# Reshaping a minibinder against RfaH

The target is the transcription antitermination protein RfaH from Hyphomicrobium: MSEVRLTDTRNKAWLAVNTQPHRESLAIENLKRQEYLSYCPMVRKRMVRREVLRPMFSGYIFVGLDPSQRWHPVHSTLGVRRILSFGGAPSLVADEFIQALKAREIDGAVIRPANPYEIGQKVRVTAGPFDGIIASIVDMNEADRIVVLFELLGRNAKANIDIRSLASLDM

The starting design is a minibinder of 79 residues: SSEEVEKELKKFLKVFAGKKADELFELIKSLIENGQSVDSIVKIIEKRIPKKLNEDEIMMLKILVLRLKKVIDEERRRQ

Here is the predicted structure of the unmutated complex.
């Protein structure tokens, strides 16, 4: 029996698995007892007065299979409702996607990787009431809202700007 | 790779949208390039697919769109 499998690092197959909301942890614990690798990616979500961690895909987790494991027992695990399937077979998610999510985790939350900006970066506002202003990015979230800080009339101001209304400063 | 993600998304769209699959694929790419959010893109595409998608199908579409957006955004950063 091979102790180290190449699929454990890069090419493991992942199922997308539906649980009920708030039952992700239960499903993960029960899958772990059966020696299945499982993962629930989390994101920060801004609430009225605080940020909280929420599943990135509410009601869904990923279950990693090595080539020797069968998927059928996953379906009958306590906390699991169903395995996502299309056309009569489980739909697989590439390992590189799962590993990319894990690689972007900071303090237990996946940082949104899909925008070209970084916190601290200076940008130009290209639309809306602040069109033309140079600002610094101070926060970003998955709702494609970018919080920028700029000076207006000698005072610091913050604004929520749609990512489409920003441009990098080109030289 | 970009080719792998595009192939998977096209396969998904072919199953649910048939003849419109190529059109919807190009629409998804255009919406990504214009800075639309993944949630907005999924909502737009869901409405244009003739079959009503269930919750799991919408989630898989979201995953595929997110994967494609990541690849496109990485390519734009290198330019």
């Amino acid at each position: 029996m091979s102790e180290v499998r190449l699929t454990d690092t890069r090419n493991k197959a992942w199922l997308a698995v539906n649980t009920q909301p708030h039952r992700e942890s239960l499903a993960i614990e029960n899958l772990k007892r059966q020696e299945y690798l499982s993962y629930c990616p989390m994101v920060r979500k801004r609430m009225v007065r605080r940020e909280v961690l929420r599943p990135m895909f509410s009601g869904y987790i990923f279950v990693g299979l090595d080539p020797s494991q069968r998927w059928h027992p996953v379906h009958s695990t306590l906390g699991v409702r169903r395995i996502l399937s299309f056309g009569g077979a489980p739909s697989l998610v590439a390992d590189e996607f799962i590993q990319a999510l894990k690689a972007r985790e900071i303090d237990g939350a996946v940082i949104r990787p899909a925008n070209p900006y970084e916190i601290g970066q200076k940008v130009r506002v290209t639309a809306g009431p602040f069109d033309g202003i140079i600002a610094s990015i101070v926060d970003m979230n998955e709702a494609d809202r970018i919080v920028v800080l700029f000076e207006l009339l000698g005072r610091n101001a913050k604004a929520n700007i749609d990512i489409r209304s920003l441009a990098s400063l080109d030289m | 790779s970009s080719e792998e993600v595009e192939k998977e998304l096209k396969k998904f769209l072919k199953v649910f949208a048939g003849k419109k699959a190529d059109e919807l694929f190009e629409l998804i790419k255009s919406l990504i390039e214009n800075g639309q959010s993944v949630d907005s893109i999924v909502k737009i595409i869901e409405k244009r697919i003739p079959k009503k998608l269930n919750e799991d199908e919408i989630m898989m579409l979201k995953i595929l769109v997110l994967r494609l957006k990541k690849v496109i955004d990485e390519e734009r950063r290198r330019q």

The site is a largely hydrophobic surface built around target F57, Y60, F62, L84, F86 and F97, with charged R82 and E96 alongside. Helix 4 of the binder supplies most of the contacts, from D56 to K70, with some help from helix 1.

All structures and outcomes here are computed, and none has been checked by experiment. Each step applies mutations to the binder, always starting from the best design so far and comparing against it.

## Step 1: S1Y and D56S

Binder S1 makes a backbone hydrogen bond with target E96. Binder D56 hydrogen-bonds to target Y60, forms a salt bridge with R82 and rests against L84.

The S1Y/D56S variant is predicted to bind far less strongly and is dropped. No reliable bound arrangement emerges. Serine is short and uncharged, so losing the salt bridge is a plausible cause, though S1Y may contribute.

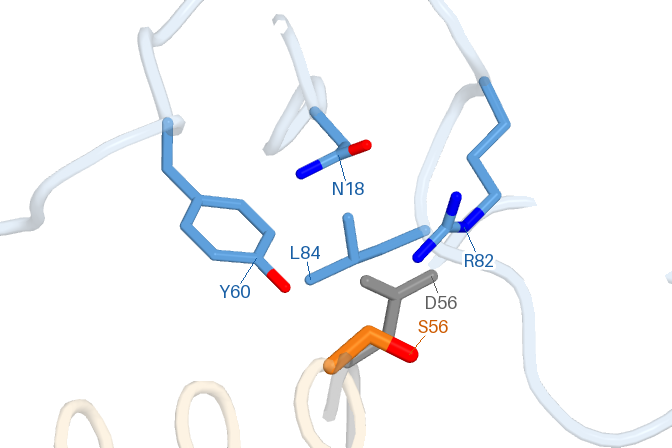
D56S, overlaid on the earlier pose, with the old side chain gray, the new one orange and target Y60, R82 and L84 blue. Throughout, dashed lines are the polar contacts of just the one model drawn; a bond that most other predictions lack is treated as absent in the text.

## Step 2: Q36F and M60H

Binder Q36 sits in a loop without a lasting target contact, while M60, in helix 4, lies against target F86.

What this pair produces is much weaker predicted binding, and the binder cannot be placed with confidence. Histidine may be too polar for the surface that methionine covers, but its effect cannot be separated from that of Q36F.

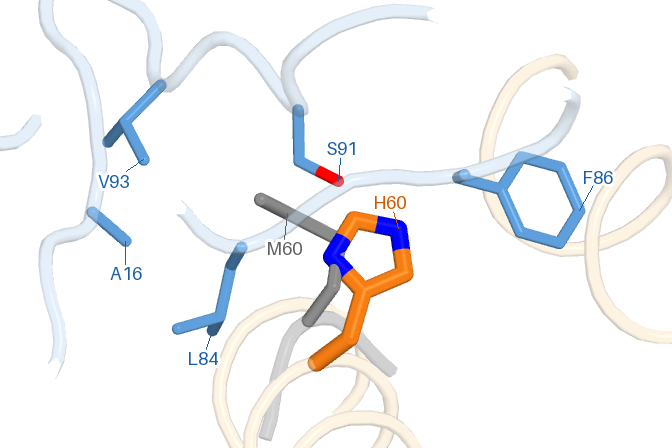
M60H beside target L84, F86, S91 and V93.

## Step 3: E4A, E55Q, L66F and K70R

Binder E4 lies near the similarly charged target E96, and E55 grazes target Y60 and R82. Further along helix 4, L66 meets target F57 and F97, and K70 meets target A100.

These changes leave the predicted affinity about the same and are not kept. In a shifted pose, F66 adds target M56 and L101, and R70 keeps target A100. The like-charge pairing disappears, but so does the hydrogen bond from binder S1. Gains and losses may cancel.

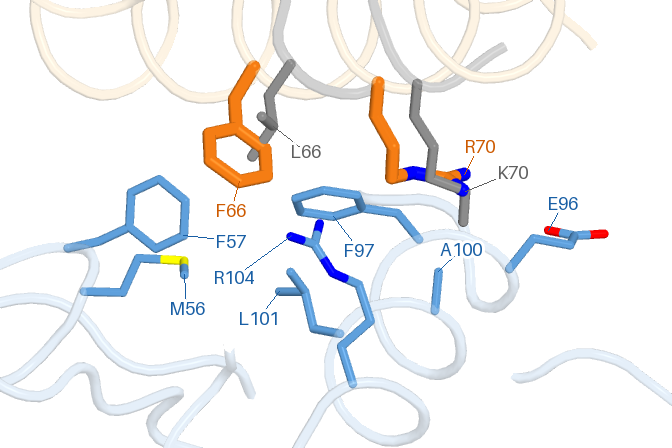
L66F and K70R with target M56, F57, F97, A100 and L101.

## Step 4: E4S and Q36F

Serine replaces binder E4, the helix 1 neighbor of target E96, and phenylalanine replaces the unengaged loop residue Q36.

The variant is expected to bind far less strongly, and its placement is uncertain. Suspicion falls on Q36F, shared with step 2, but the contacts do not explain the loss.

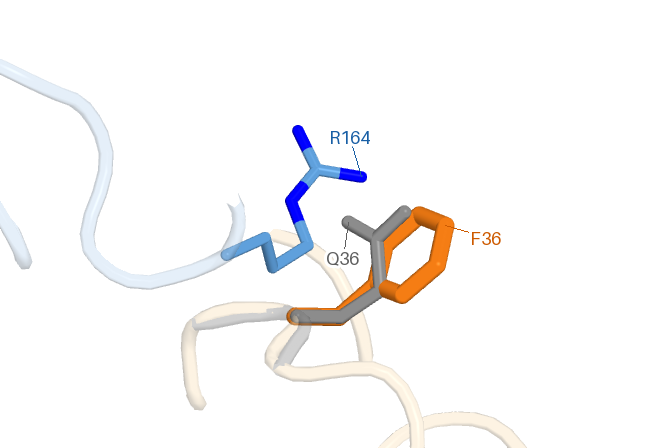
Q36F, overlaid on the earlier pose, with target R164.

## Step 5: N34Y and E57L

Binder N34, in helix 2, has no regular partner on the target. Binder E57, in helix 4, leans on target F86.

The result is much weaker modelled binding, with no dependable pose to inspect. Leucine might seem a good neighbor for an aromatic ring, yet making these two positions more hydrophobic together does not help. Either mutation could be responsible.

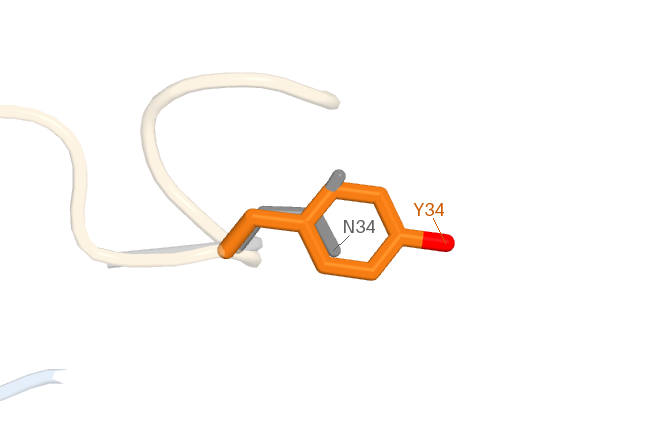
N34Y, overlaid on the earlier pose, with no target residue near enough to draw.

## Step 6: G35Q, D56F, R67L and K69F

Binder D56 holds target Y60 and R82, and R67 rests on target F97. Neither G35, in a loop, nor K69, in helix 4, engages the target consistently.

Together the changes sharply decrease the predicted affinity and leave the pose unresolved. Phenylalanine can make neither the hydrogen bond nor the salt bridge of aspartate, a likely cost, although three other mutations accompany it.

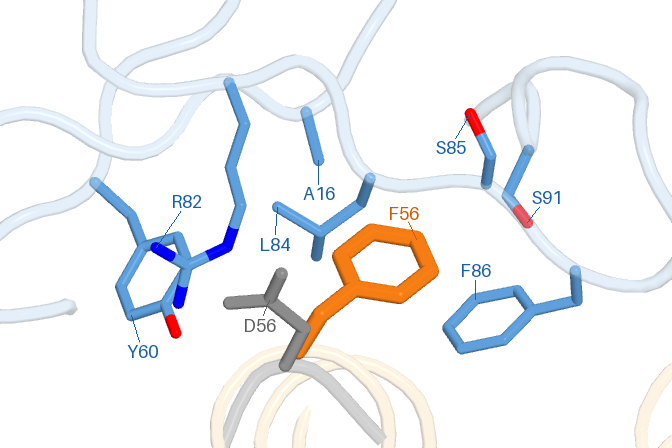
D56F, overlaid on the earlier pose, with target Y60, R82, L84 and F86.

## Step 7: F16V and M60I

Binder F16, in helix 1, and M60, in helix 4, both press against target F86.

The F16V/M60I variant is predicted to bind more strongly and becomes the best design so far. V16 has no lasting contact, but I60 reaches target L84, F86 and S91. Binder V15 picks up target G87, while S1 loses its hydrogen bond. Broader hydrophobic coverage by the branched isoleucine may explain the gain, though neither mutation is tested alone.

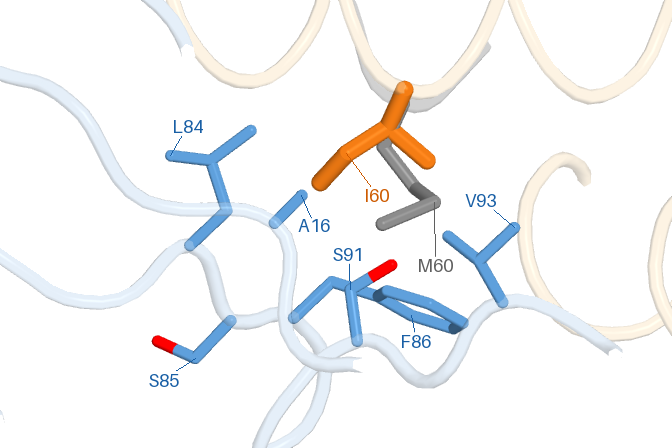
M60I with target L84, F86 and S91.

## Step 8: E8Q, F12H, V15I and D56E

In binder helix 1, E8 brushes target L92, F12 contacts target F86, and V15 contacts target F86 and G87. Binder D56 still bonds to target Y60 and R82.

What these mutations produce is far weaker predicted binding, without a trustworthy pose. Glutamate keeps the charge but is longer, which may spoil the polar geometry. The helix 1 changes could also be at fault.

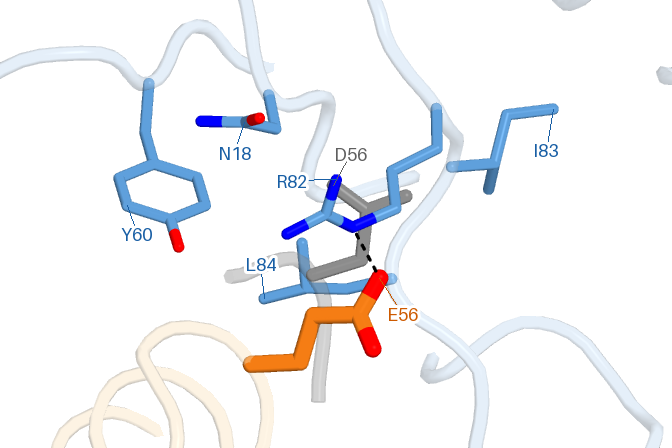
D56E with target N18, Y60, R82 and L84.

## Step 9: E8K, N34A, E55A and D73I

Binder E55 now has a salt bridge to target R82 and a backbone hydrogen bond with target Y60. Binder E8 skims target L92, while N34 and D73 lack stable partners.

This set greatly decreases the computed affinity. The binder moves, A55 only grazes its former partners, and the other new residues hold no contact. Losing the bonds at position 55 probably outweighs new packing elsewhere, such as binder K62 against target F57.

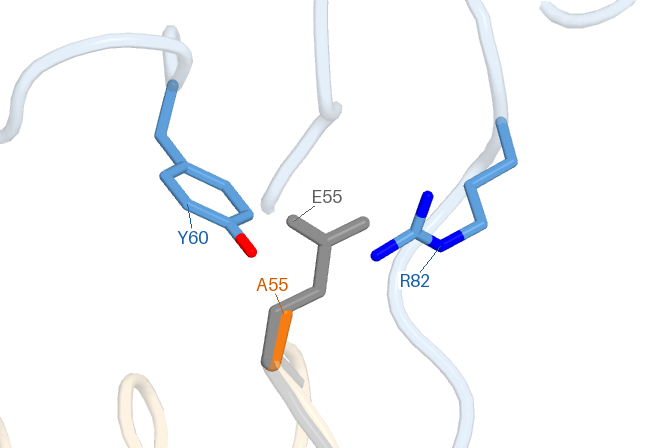
E55A with target Y60 and R82, the old binder overlaid on the new pose.

## Step 10: E8V and F12Y

Both mutations fall in binder helix 1, where E8 lightly touches target L92 and F12 sits against target F86.

The variant is expected to bind much less strongly. Y12 keeps target F86 and V8 brushes target R5, but the pose changes and binder L66 leaves target F57. Binder R76 and R77 approach target R145 and R164, respectively, so charge repulsion may add to the cost.

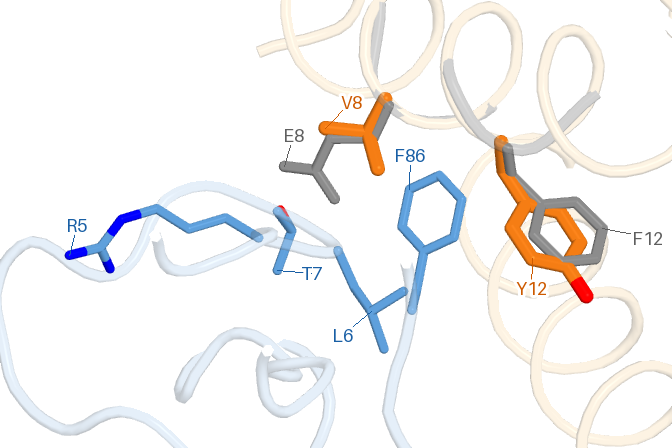
F12Y and E8V with target R5 and F86, the old binder overlaid on the new pose.

## Step 11: V16F and R67W

Binder V16, which has no steady partner, returns to phenylalanine. Tryptophan replaces R67, the helix 4 residue lying on target F97.

The pair produces tighter predicted binding, and both mutations are carried forward. F16 regains target F86, and W67 spreads over target V93, A94 and F97. Binder K62 and K70 gain packing too, although E55 loses its salt bridge. The broad indole ring plausibly suits this nonpolar patch, but the restored F16 may share the credit.

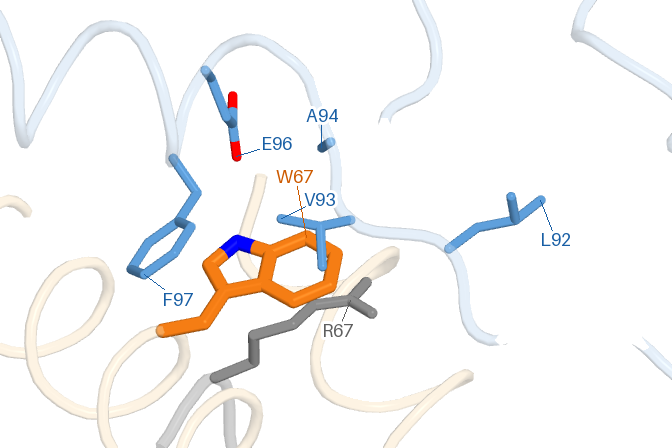
R67W with target V93, A94 and F97.

## Step 12: E8F and W67Y

Binder E8 makes only glancing contact with target F86 and L92, whereas W67 covers target V93, A94 and F97.

The changes steeply decrease the predicted affinity. In the altered pose, F8 finds no lasting partner and Y67 retains only target F97. Tyrosine may be too small to span the patch, suggesting that an aromatic ring alone is not enough.

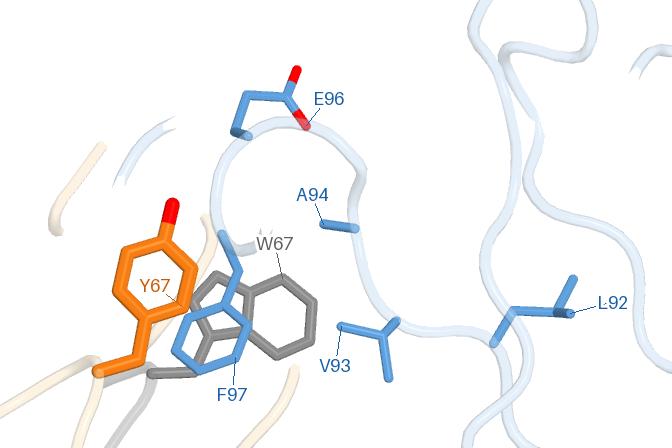
W67Y with target V93, A94 and F97.

## Step 13: F12I and L66S

Binder F12 rests on target F86, and binder L66 on target F97.

This variant is predicted to bind far less strongly. I12 still meets target F86, but the binder shifts, S66 lies against target F57 instead, and W67 loses target V93. A small polar serine probably cannot replace leucine among aromatic rings, though F12I may also matter.

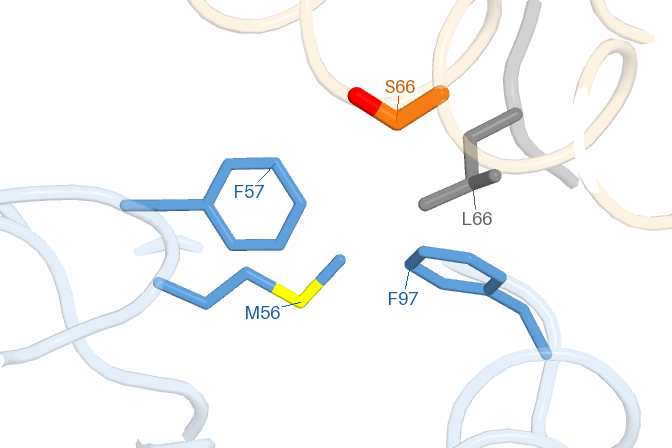
L66S with target M56, F57 and F97.

## Step 14: E4D, N34K, I60W and K70Y

Binder E4 is again near target E96, and N34 is unengaged. Binder I60 covers target L84, F86 and S91. Binder K70 touches target F97 and L101, with its positive charge close to target R104.

What the four produce is tighter modelled binding, and all are kept. The pose adjusts, with W60 spanning target A16, F86, S91, L92 and V93, and Y70 meeting target F97, A100, L101 and R104. D4 and K34 merely brush the target. The aromatics are the likeliest contributors, since both cover more surface and tyrosine removes a repulsion, but neither is isolated.

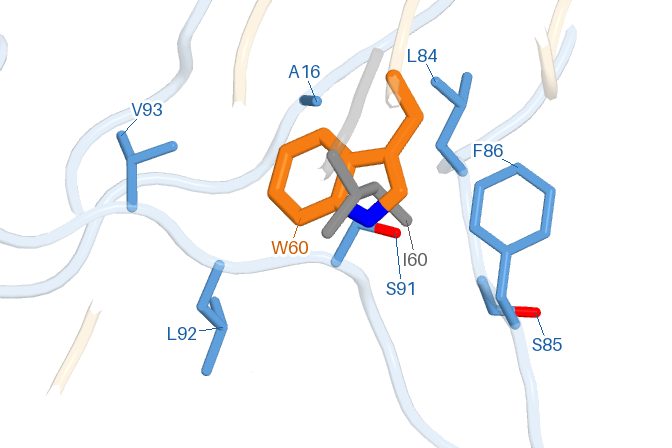
I60W with target A16, F86, S91, L92 and V93.

## Step 15: E8M, G35A, L66N and D73E

Binder L66 now lies on target M56 and F97, and G35 makes a backbone hydrogen bond with target N141. Binder E8 grazes target L92, and D73 has no regular partner.

These mutations greatly decrease the expected affinity. Yet the shifted pose offers new contacts: M8 against target F86, S91 and L92, an A35 backbone bond to target R145, and E73 salt bridges to target R104 and R164. Placing polar N66 against target F57 and F97, and E73 near target D144, may cost more than these repay.

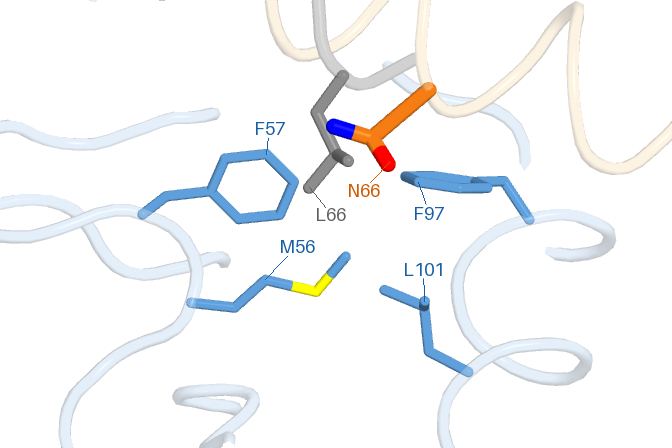
L66N with target M56, F57 and F97.

## Step 16: S1H and R76K

Binder S1 has a backbone hydrogen bond with target E96, while R76, in helix 4, makes no persistent contact.

The variant is predicted to bind about as strongly and is not adopted. H1 only brushes target E96, and K76 stays unengaged. The terminal hydrogen bond seems dispensable, which points toward D56S as the main problem in step 1.

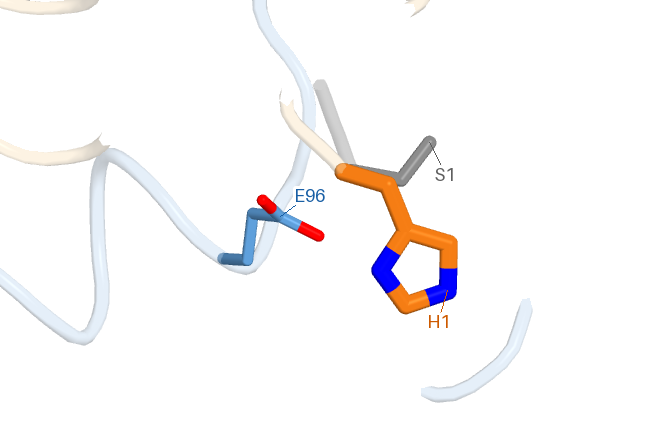
S1H with target E96.

## Step 17: M59K and W67E

In helix 4, binder M59 lies against target F57 and Y60, and W67 against target V93, A94 and F97.

The outcome is much weaker predicted binding. As the pose shifts, K59 keeps target Y60 but loses F57, and E67 stays on target V93 and F97. They hydrogen-bond to the target backbone at S58 and A94, respectively. Those bonds probably do not repay the cost of stripping water from charged groups on a hydrophobic surface.

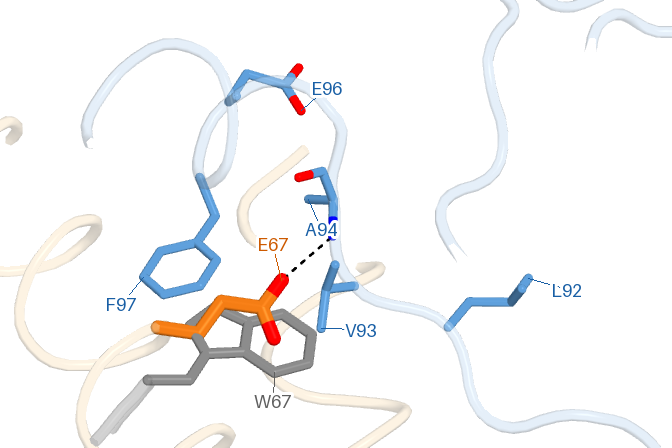
W67E with target V93, A94, E96 and F97.

## Step 18: E8R and Q36N

Both binder residues are peripheral, with E8 skimming target L92 and Q36 skimming target D139 and N141.

The changes leave the predicted affinity essentially unaltered and are not kept. R8 lies against target L92 and hydrogen-bonds to its backbone, while N36 brushes target M140. A hydrogen bond at the rim may gain little because water competes for it.

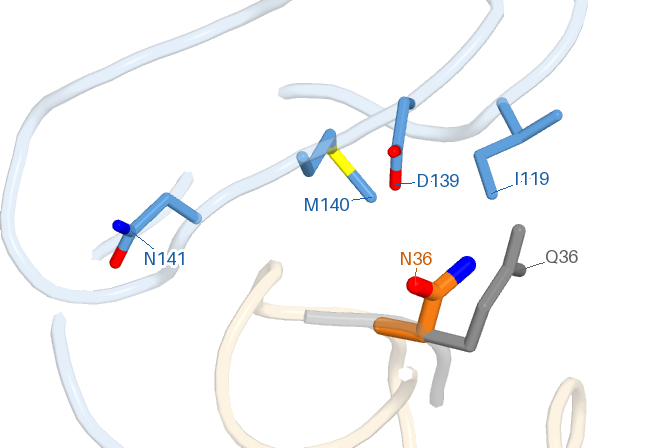
Q36N with target D139, M140 and N141.

## The final design: E4D, N34K, M60W, R67W and K70Y

The best design overall comes from step 14 and is predicted to bind far better than the start: SSEDVEKELKKFLKVFAGKKADELFELIKSLIEKGQSVDSIVKIIEKRIPKKLNEDEIMWLKILVLWLKYVIDEERRRQ

It descends through steps 7 and 11, with binder F16 removed and then restored, and its interface is modelled with confidence.

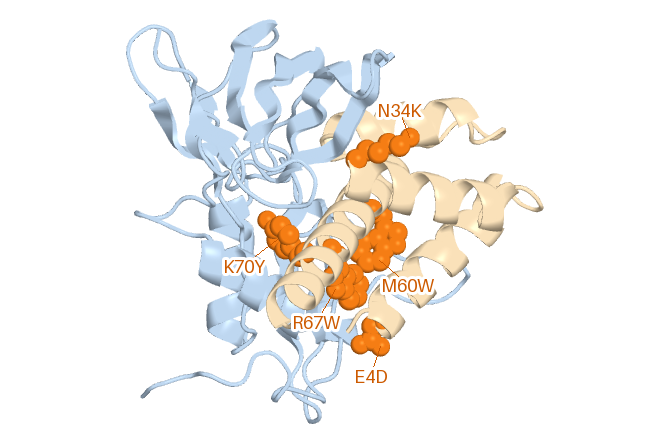
The final complex, with the target pale blue, the binder pale orange and side chains that differ from the start as orange spheres.

## What this target wants from a binder

The predictions favor a helix with a broad hydrophobic face. Binder W60 covers the patch around target F86, W67 spans target V93, A94 and F97, and Y70 reaches from target F97 to R104. Each arrived with other mutations, so their individual shares are inferred.

Among these aromatics, the favored design keeps nonpolar side chains at binder M59, I63 and L66, which together cover target M56, F57, Y60, F62 and F97. Phenylalanine also appears tolerable at position 66. From helix 1, binder F16 adds contact with target F86. The main polar anchor is binder D56, whose charge and length seem matched to target Y60 and R82, and every variant replacing it fares far worse.

The predictions disfavor variants with polar or charged replacements at binder positions 59, 60 and 66, or with tyrosine or glutamate in place of W67. Variants that replace F12 or carry Q36F also fare poorly, for less clear reasons. Added hydrogen bonds and salt bridges do not rescue designs that disturb the hydrophobic face, so the predictions favor covering that face fully while preserving the aspartate anchor.